Q: The target is tRNA-specific adenosine deaminase from a Clostridiales bacterium, and the binder is a nanobody.

Target sequence: MTDDITDEEKDIFFMKEALKEAKKSYKKDEVPVGAVLVKEGKIVARGHNNKENKNNPLGHAEIIAINKYCKKYNTWRLNDVTMYVTLEPCLMCSSILQQVRIARTVIAANDPKTGAMGSIININDIKSNHKICIEKGILLEESEELLKTFFKRLRDEKKRKKENI

Starting design: EVQLVESGGGLVQPGGSLTLSCAASGFTVSDAAWAWYRQAPGKKRELVAGIRLSGSTYYADSVKGRFTISRDNAKNSVYLQMNSLRAEDTAVYYCAAFYLDEEENGLNLYWGQGTLVTVSS

The predicted pose of the binder on its target:
């Protein structure tokens, strides 16, 4: 019965949840990146970007979700976990995903400037005893539009501040 | 609570038409992926038609061109329009929803109880 829904359709369900997390960051004036961790068809942790408001360079959606999972399940290994993330992880987050032995990472939008899962580098090309299954392009256009809208808003706010001085 | 209630089954002559309905409660129909399945006596339950989250539809080869799946957000319902019915379409028809339940954080499959369609002269 569940076999009749495709893996791609299942990925779309969970990526929509990652986008809901990204919108929480948007509302806080943070770069709108969201992540969910899934195990056996169930969301087991959520995270969204919270770097600027906390002055925390570790305030990435991926790291927040991983820390919540590890605290909740008293573990540091994510062997059978899939991450859905709205923007390609940077090298910092990609390295952590490798360390925790994440099984699979599903990405909506690429990050040509800092992405380390196929853009500026692929973490899987670095010699290690773990390779991540990387899937790309799930809800790509939706994630790109959210990011584009966010950065347009920031530019417009900077314009208004300059005009008022 | 998620509930699916099917209706519209009955007896129909070959070449006839029938509309099956599936009324959803506890969630919005556009938040789920949908399918109709059917099961004839002594056979496996088989896919008939589906609607993806995107709204795109797909059909089993045996029903293409004769059946149409649709959804109506205002009535929170999913439909199966069955045209040019044949004896081999006789089965119990089930609607199914794939829905991510926010309370359980899980993608689950939900079923109706089924509605019988009999195609017979």
């Amino acid at each position: 019965m569940t076999d009749d829904i495709t893996d791609e359709e299942k990925d779309i369900f969970f990526m929509k949840e990652a986008l809901k997390e990204a919108k929480k960051s948007y509302k806080k004036d943070e770069v709108p990146v969201g992540a969910v961790l899934v195990k056996e068809g169930k969301i087991v942790a959520r995270g969204h970007n919270n770097k600027e408001n906390k002055n925390n360079p570790l305030g990435h959606a991926e790291i927040i979700a991983i820390n919540k999972y590890c605290k909740k399940y008293n573990t540091w290994r994510l062997n059978d976990v899939t991450m859905y993330v709205t923007l390609e992880p940077c090298l910092m987050c990609s390295s952590i995903l490798q360390q925790v032995r994440i099984a699979r990472t599903v990405i909506a939008a690429n990050d040509p400037k800092t992405g380390a899962m196929g853009s500026i580098i692929n973490i899987n090309d670095i010699k290690s005893n773990h390779k991540i299954c990387i899937e790309k392009g799930i809800l790509l256009e939706e994630s790109e539009e959210l990011l584009k809208t966010f950065f347009k808003r920031l530019r417009d706010e900077k314009k208004r501040k300059k005009e008022n001085i | 609570e998620v509930q699916l209630v099917e209706s519209g089954g009955g007896l129909v002559q070959p070449g006839g038409s029938l509309t099956l309905s599936c009324a959803a409660s506890g969630f919005t129909v556009s938040d789920a992926a949908w399918a109709w399945y059917r099961q004839a006596p002594g056979k496996k339950r088989e896919l008939v038609a589906g609607i993806r989250l995107s709204g795109s539809t797909y059909y089993a080869d045996s029903v293409k061109g004769r059946f149409t799946i649709s959804r109506d957000n205002a009535k929170n319902s999913v439909y199966l329009q069955m045209n040019s019915l044949r004896a081999e379409d006789t089965a119990v028809y089930y609607c199914a929803a794939f829905y991510l339940d926010e309370e359980e954080n899980g993608l689950n499959l939900y079923w109706g109880q089924g509605t019988l369609v009999t195609v017979s002269s």

How does this design sit on the target?

A: Every structure and change in binding described here is predicted, not measured. The nanobody lies mainly against the target's N-terminal helix. Its Ala33 in CDR1, Leu53 in CDR2, and Phe98, Leu100 and Leu107 in CDR3 gather around target Phe13. CDR3 also forms backbone hydrogen bonds with target Gly41 and Ile43, where a loop runs into a strand. Each step is compared with the baseline, the best design so far.

Q: How does p.Phe98Pro affect binding?

A: Very unfavourably: predicted binding suffers greatly. Binder Phe98 rests against target Thr2, Ile5 and Phe13, whereas the proline variant has no reliable placement. Proline offers less nonpolar surface and constrains the backbone, so it may both leave a gap and distort CDR3.

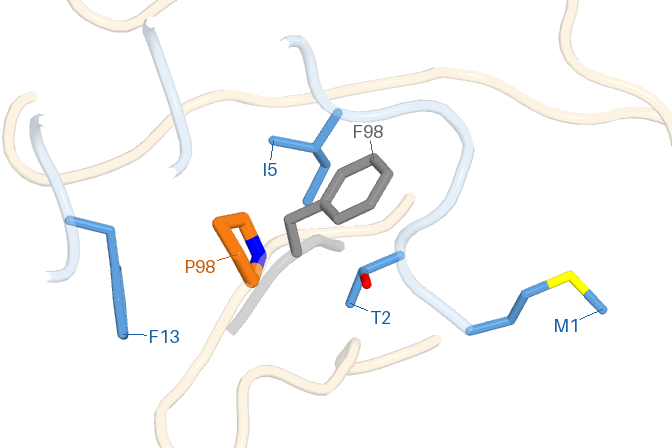
The site of p.Phe98Pro, with the old side chain in gray, the new one in orange, and target residues including Ile5 and Phe13 in blue. Dashes in these pictures mark polar contacts in a single prediction; a bond that most other predictions lack is treated as absent in the text.

Q: What is the consequence of p.Leu100Arg?

A: Sharply reduced binding is predicted. Binder Leu100 touches target Phe13, Phe14, Glu17 and Ile43, and with arginine no convincing complex emerges. Although a glutamate is nearby, burying a charge among these mostly hydrophobic neighbours probably costs too much.

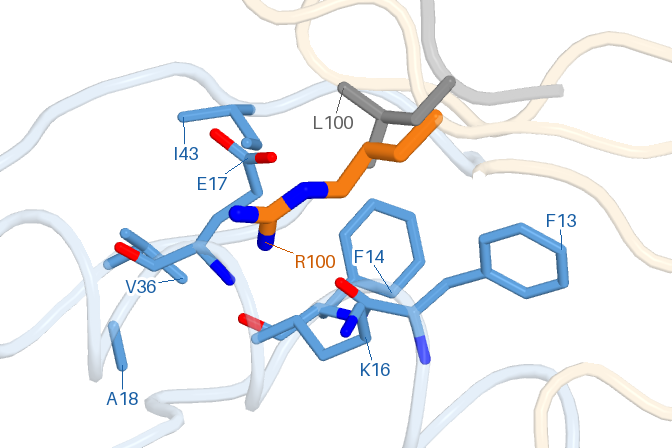
The p.Leu100Arg variant laid onto the baseline pose, beside target Phe13, Phe14, Glu17 and Ile43.

Q: Would p.Asn105Gly help or hurt the interaction?

A: It is expected to hurt badly. Asn105 in CDR3 hydrogen-bonds to target Arg46 and pairs its backbone with that of target Ile43. The glycine variant's position is uncertain. Glycine could in principle keep the backbone bond, so the lost side chain and added flexibility are likelier causes.

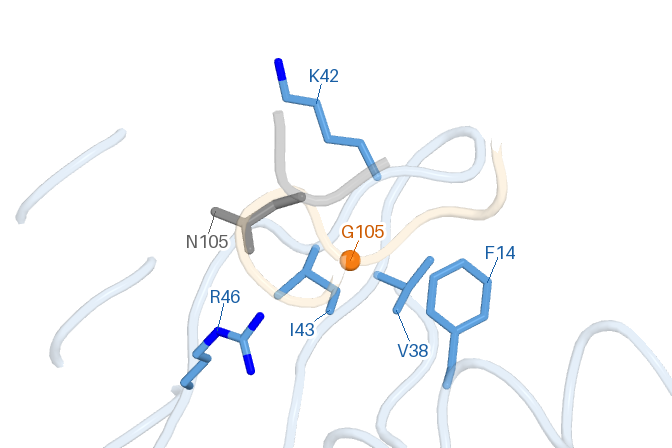
The p.Asn105Gly variant laid onto the baseline pose, near target Ile43 and Arg46.

Q: Could p.Phe98Glu weaken the interaction?

A: Yes, severe weakening is predicted. The binder loses the ring that meets target Thr2, Ile5 and Phe13, and no longer docks convincingly. A carboxylate would presumably shed water there with little in return.

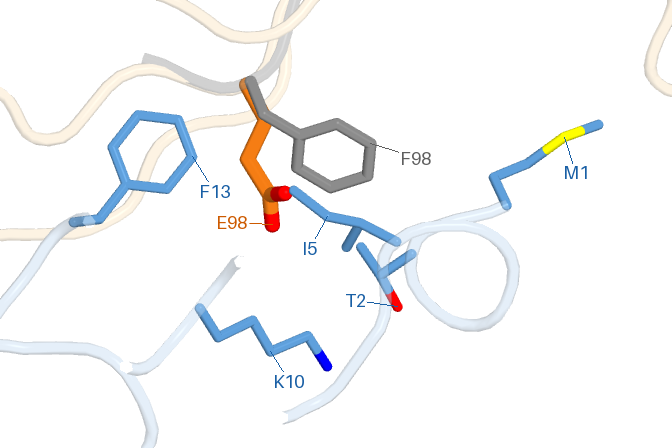
The p.Phe98Glu variant overlaid on the baseline pose, with target Ile5, Lys10 and Phe13.

Q: How would you characterise p.Ala33Trp?

A: As strongly unfavourable for modelled binding. The binder's small Ala33 sits directly against target Phe13, and the tryptophan variant finds no dependable fit. There is probably too little room for an indole ring. The starting design remains the baseline.

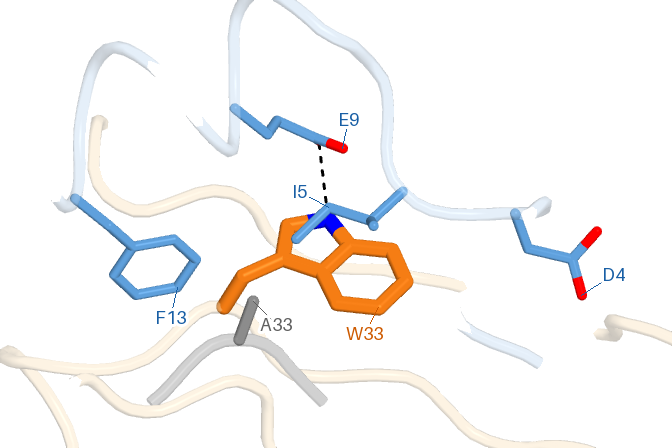
A view of p.Ala33Trp with target Asp4, Ile5, Glu9 and Phe13.

Q: Can you summarise the effect of p.Gly106Arg?

A: Enhanced binding is predicted, and this becomes the baseline. Gly106 in CDR3 only grazes target Gly41 and Lys42. Arginine hydrogen-bonds to the backbone of target Glu40 and lies against Lys42, while binder framework residue Leu47 gains contact with target Asp4. These additions apparently outweigh having a positive charge close to that lysine.

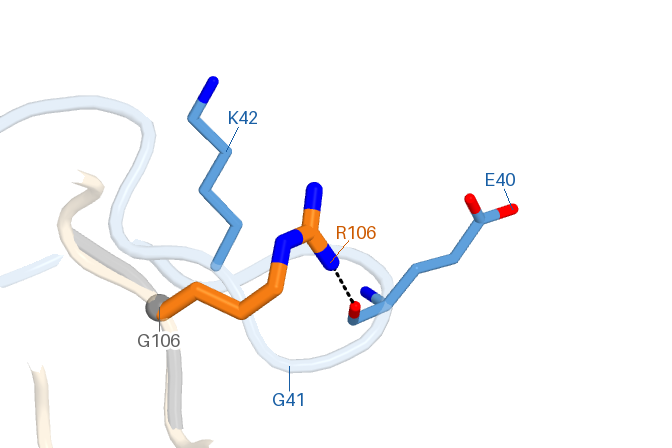
A view of p.Gly106Arg with target Glu40, Gly41 and Lys42.

Q: Does p.Glu102Lys help or hurt?

A: It helps predicted binding and is carried forward alongside Arg106. Glu102 in CDR3 forms a salt bridge with target Lys20 but also sits near the negative target Glu17. Lysine makes no lasting contact, and binder Leu47 and Leu53 lose touch with target Asp4 and Ile12, respectively. With no new contact to explain the gain, relief of charge repulsion is a plausible reading.

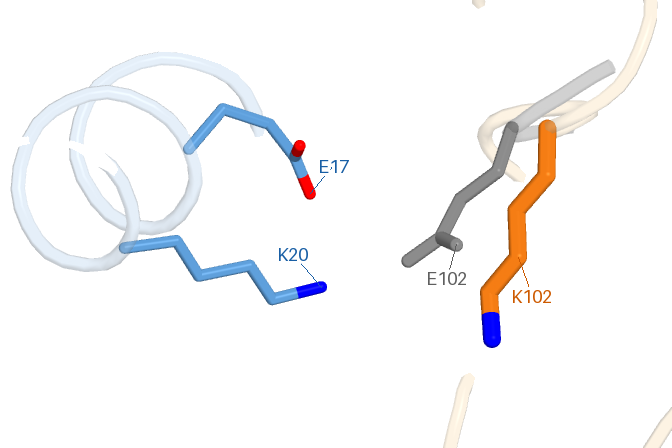
The site of p.Glu102Lys, with target Glu17 and Lys20.

Q: Might p.Leu107Asp weaken binding?

A: Yes, drastically, according to the prediction. Leu107 in CDR3 nestles among target Lys10, Phe13 and Phe14, with a backbone hydrogen bond to target Gly41. Aspartate leaves the complex poorly defined, probably because a short, charged side chain cannot cover those aromatic rings.

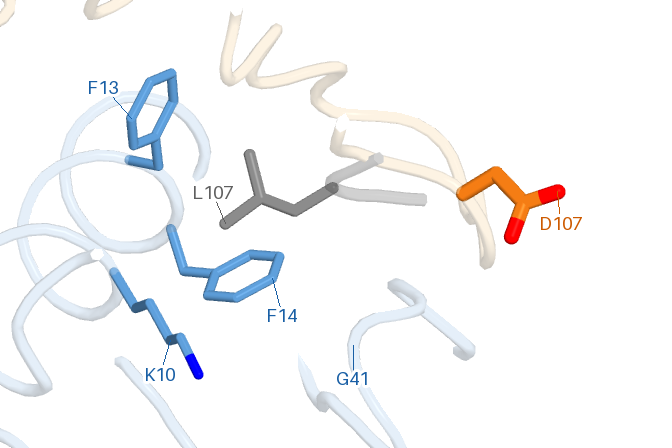
The p.Leu107Asp variant laid onto the baseline pose, with target Lys10, Phe13, Phe14 and Gly41.

Q: What effect does p.Phe98Val + p.Leu107Phe have?

A: A very unfavourable one on computed binding. In the baseline, binder Phe98 meets target Asp3, Ile5 and Phe13, and binder Leu107 shares that same Phe13. The double variant cannot be placed reliably. Both replacements are hydrophobic, suggesting that shape matters too, but their effects cannot be separated.

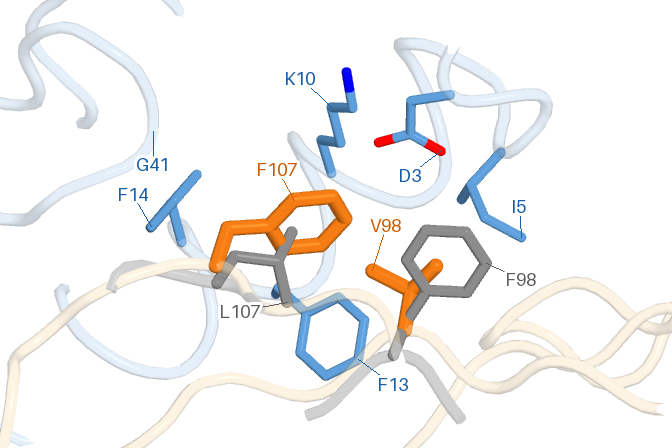
The sites of p.Phe98Val + p.Leu107Phe, with target Ile5, Lys10, Phe13 and Phe14.

Q: What does p.Leu107Trp mean for binding?

A: A large predicted reduction. Leucine's fit against target Lys10, Phe13 and Phe14 gives way to an uncertain arrangement. Tryptophan might seem a natural partner for phenylalanines, but its bulk may prevent the loop from reaching the backbone of target Gly41.

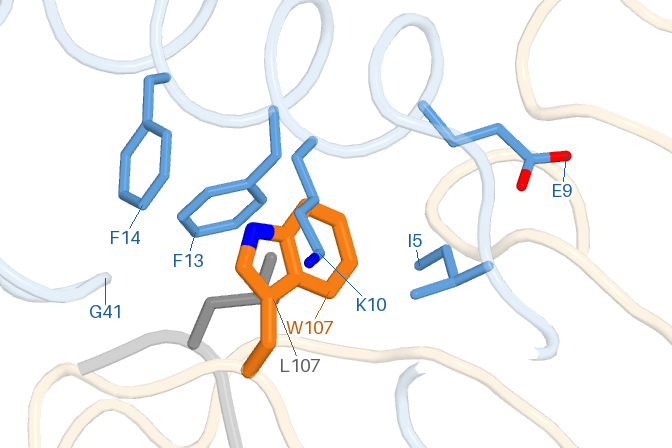
A view of p.Leu107Trp with target Lys10, Phe13, Phe14 and Gly41.

Q: Would p.Arg106Lys + p.Leu107Arg help or hurt?

A: Hurt, and heavily, in the prediction. No trustworthy pose remains to compare with binder Arg106's bond to target Glu40 or binder Leu107's hydrophobic seat. Placing a charge beside target Phe13 and Phe14 is the more radical change, though the lysine may contribute.

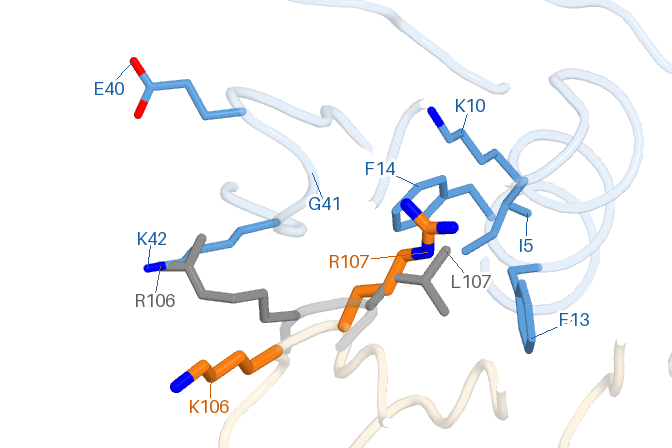
The sites of p.Arg106Lys + p.Leu107Arg, with target Phe13, Phe14, Glu40 and Lys42.

Q: Could p.Phe98Ile weaken the interaction?

A: Unlikely; predicted binding stays similar, so the baseline is unchanged. Isoleucine keeps the contacts with target Ile5 and Phe13 and trades target Asp3 for Lys10, while binder Leu47 regains target Asp4. An aromatic ring seems unnecessary here.

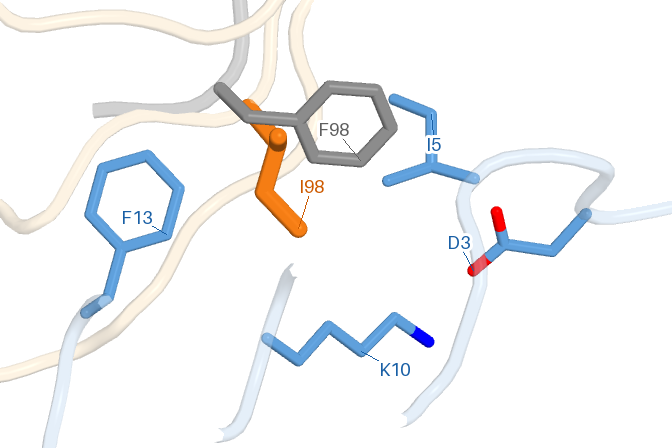
The site of p.Phe98Ile, with target Asp3, Ile5, Lys10 and Phe13.

Q: How would you characterise p.Phe98Leu?

A: As favourable: modelled binding improves, and Leu98 joins Lys102 and Arg106 in the baseline. Leucine retains target Ile5 and Phe13 while giving up target Asp3. Its shape may suit this nonpolar patch better than a rigid ring or isoleucine's branch near the backbone, though the contacts alone do not explain the advantage.

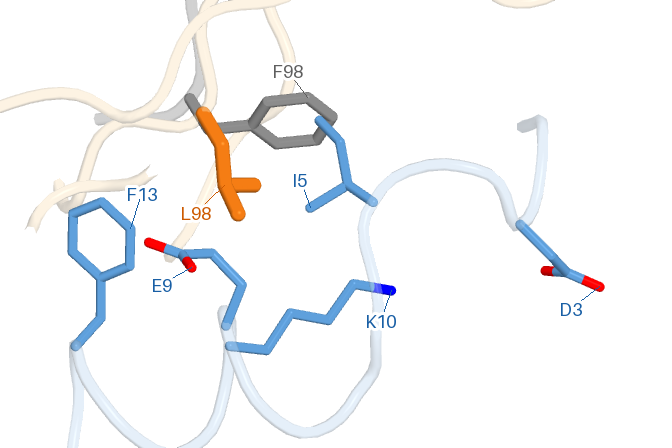
A view of p.Phe98Leu with target Asp3, Ile5 and Phe13.

Q: What is the consequence of p.Leu107Lys?

A: Greatly reduced binding is expected. Where leucine lies against target Lys10, Phe13 and Phe14, lysine yields no well-defined complex. Since aspartate also fares badly, the trouble is probably charge of either sign in a hydrophobic site.

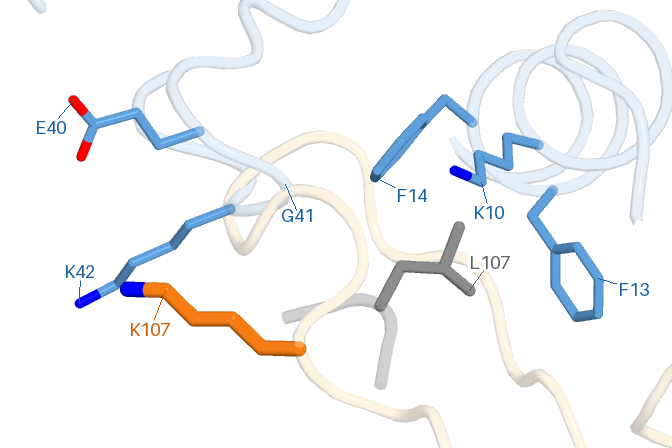
The p.Leu107Lys variant overlaid on the baseline pose, near target Lys10, Phe13 and Phe14.

Q: Does p.Arg106Tyr + p.Leu107Phe help or hurt?

A: It is predicted to hurt a great deal. The binder gives up the arginine that reaches target Glu40 and the leucine against target Phe13 and Phe14, and its placement becomes doubtful. Both pairs containing Phe107 do poorly, which suggests crowding, but neither isolates that substitution.

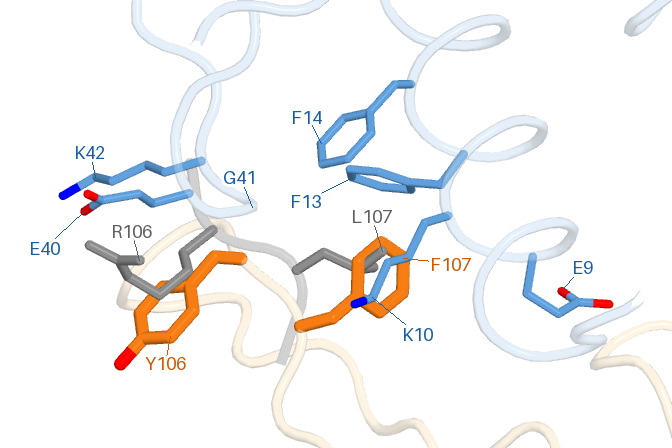
The sites of p.Arg106Tyr + p.Leu107Phe, with target Phe13, Phe14, Glu40 and Lys42.

Q: Could p.Leu107Gln + p.Leu109Trp weaken binding?

A: Yes, it is predicted to weaken it, so neither substitution is kept. Binder Gln107 preserves the backbone bond to target Gly41 and contact with target Lys10 and Phe14. It adds a hydrogen bond to the Lys10 backbone but loses target Phe13. Also in CDR3, Trp109 leans on target Ile5, which Leu109 only brushes, and Leu100 gains contact with target Phe14. Losing leucine's cover of Phe13 may outweigh these gains, although the tryptophan could share the blame.

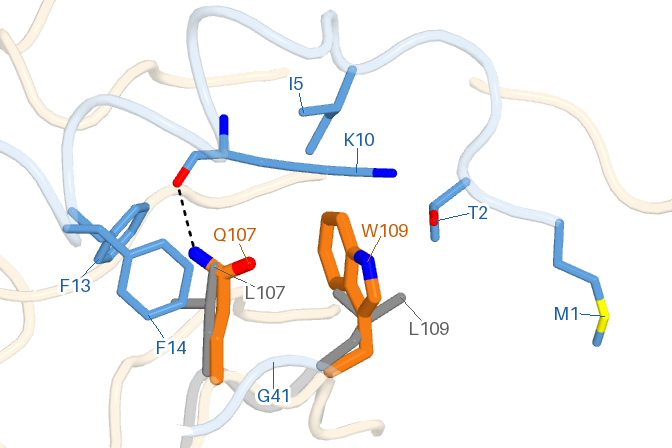
The sites of p.Leu107Gln + p.Leu109Trp, with target Ile5, Lys10, Phe13 and Phe14.

Q: How does p.Leu98Glu affect binding?

A: Very unfavourably: computed binding falls steeply. Leucine's contacts with target Ile5 and Phe13 give way to an unresolved pose. As with glutamate in place of phenylalanine, this points to a position that needs a nonpolar side chain.

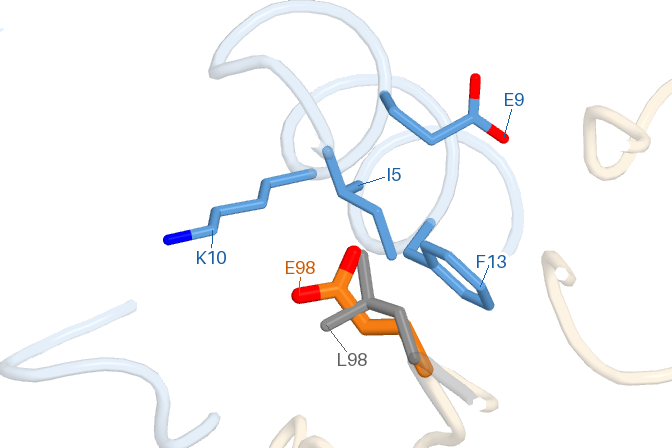
A view of p.Leu98Glu with target Ile5, Glu9, Lys10 and Phe13.

Q: Can you summarise the effect of p.Ala33Ser + p.Tyr58Leu?

A: Enhanced binding is predicted, and both enter the baseline. Binder Ala33 touches target Glu9 and Phe13 at this step, whereas serine touches only Glu9. In CDR2, Leu58 settles against target Ile5, which tyrosine scarcely reaches. A small polar residue may suit the glutamate, and leucine may improve hydrophobic packing, but neither can be credited alone.

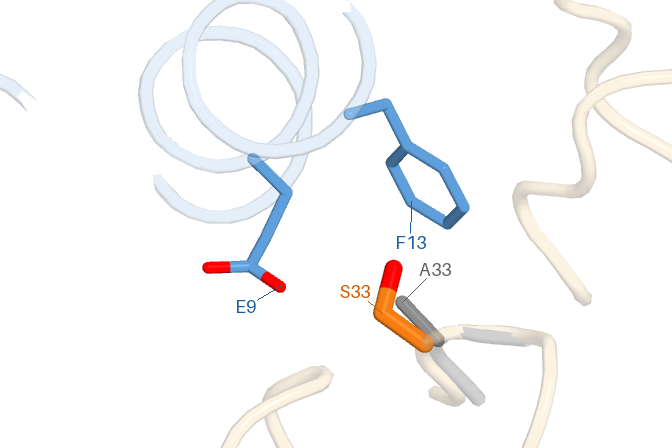
The site of p.Ala33Ser, with target Glu9 and Phe13.

Q: Which design is best overall?

A: The one carrying p.Ala33Ser + p.Tyr58Leu + p.Phe98Leu + p.Glu102Lys + p.Gly106Arg. Its predicted binding is far better than the starting design's, and its interface is modelled with confidence.

Final design: EVQLVESGGGLVQPGGSLTLSCAASGFTVSDASWAWYRQAPGKKRELVAGIRLSGSTLYADSVKGRFTISRDNAKNSVYLQMNSLRAEDTAVYYCAALYLDKEENRLNLYWGQGTLVTVSS

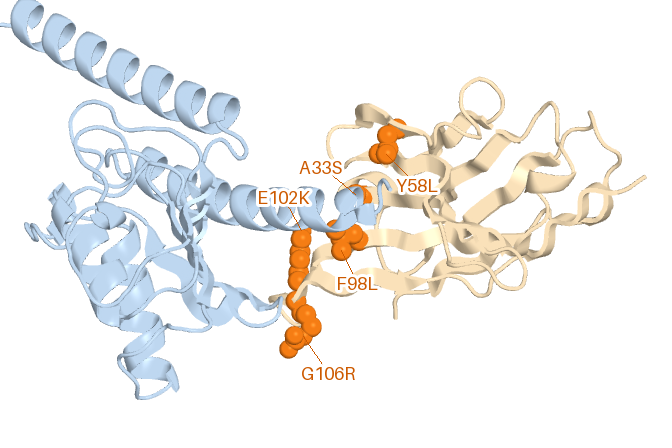
The whole final complex, with the target in pale blue, the binder in pale orange, and side chains that differ from the start as orange spheres.

Q: What does this target want from a binder?

A: The predictions favour medium-sized hydrophobic side chains around target Phe13, supplied by binder Leu53, Leu98 and Leu107. Leucine is the best residue tried at 98, where it ends up against target Thr6, Glu9 and Phe13, with phenylalanine and isoleucine behind it. Every variant replacing Leu107 does worse. Binder position 100 also prefers leucine to arginine, although its remaining contact in the final design is target Glu17.

Around that core, they favour backbone pairing with target Gly41 and Ile43, binder Asn105 bonding to target Arg46, and binder Arg106 reaching the backbone of target Glu40. On the binder, lysine is preferred to glutamate at 102, and Ser33 with Leu58 is favoured as a pair. They argue against proline or glutamate at 98, glycine at 105, either charge at 107, and the bulk of tryptophan at 33 or 107.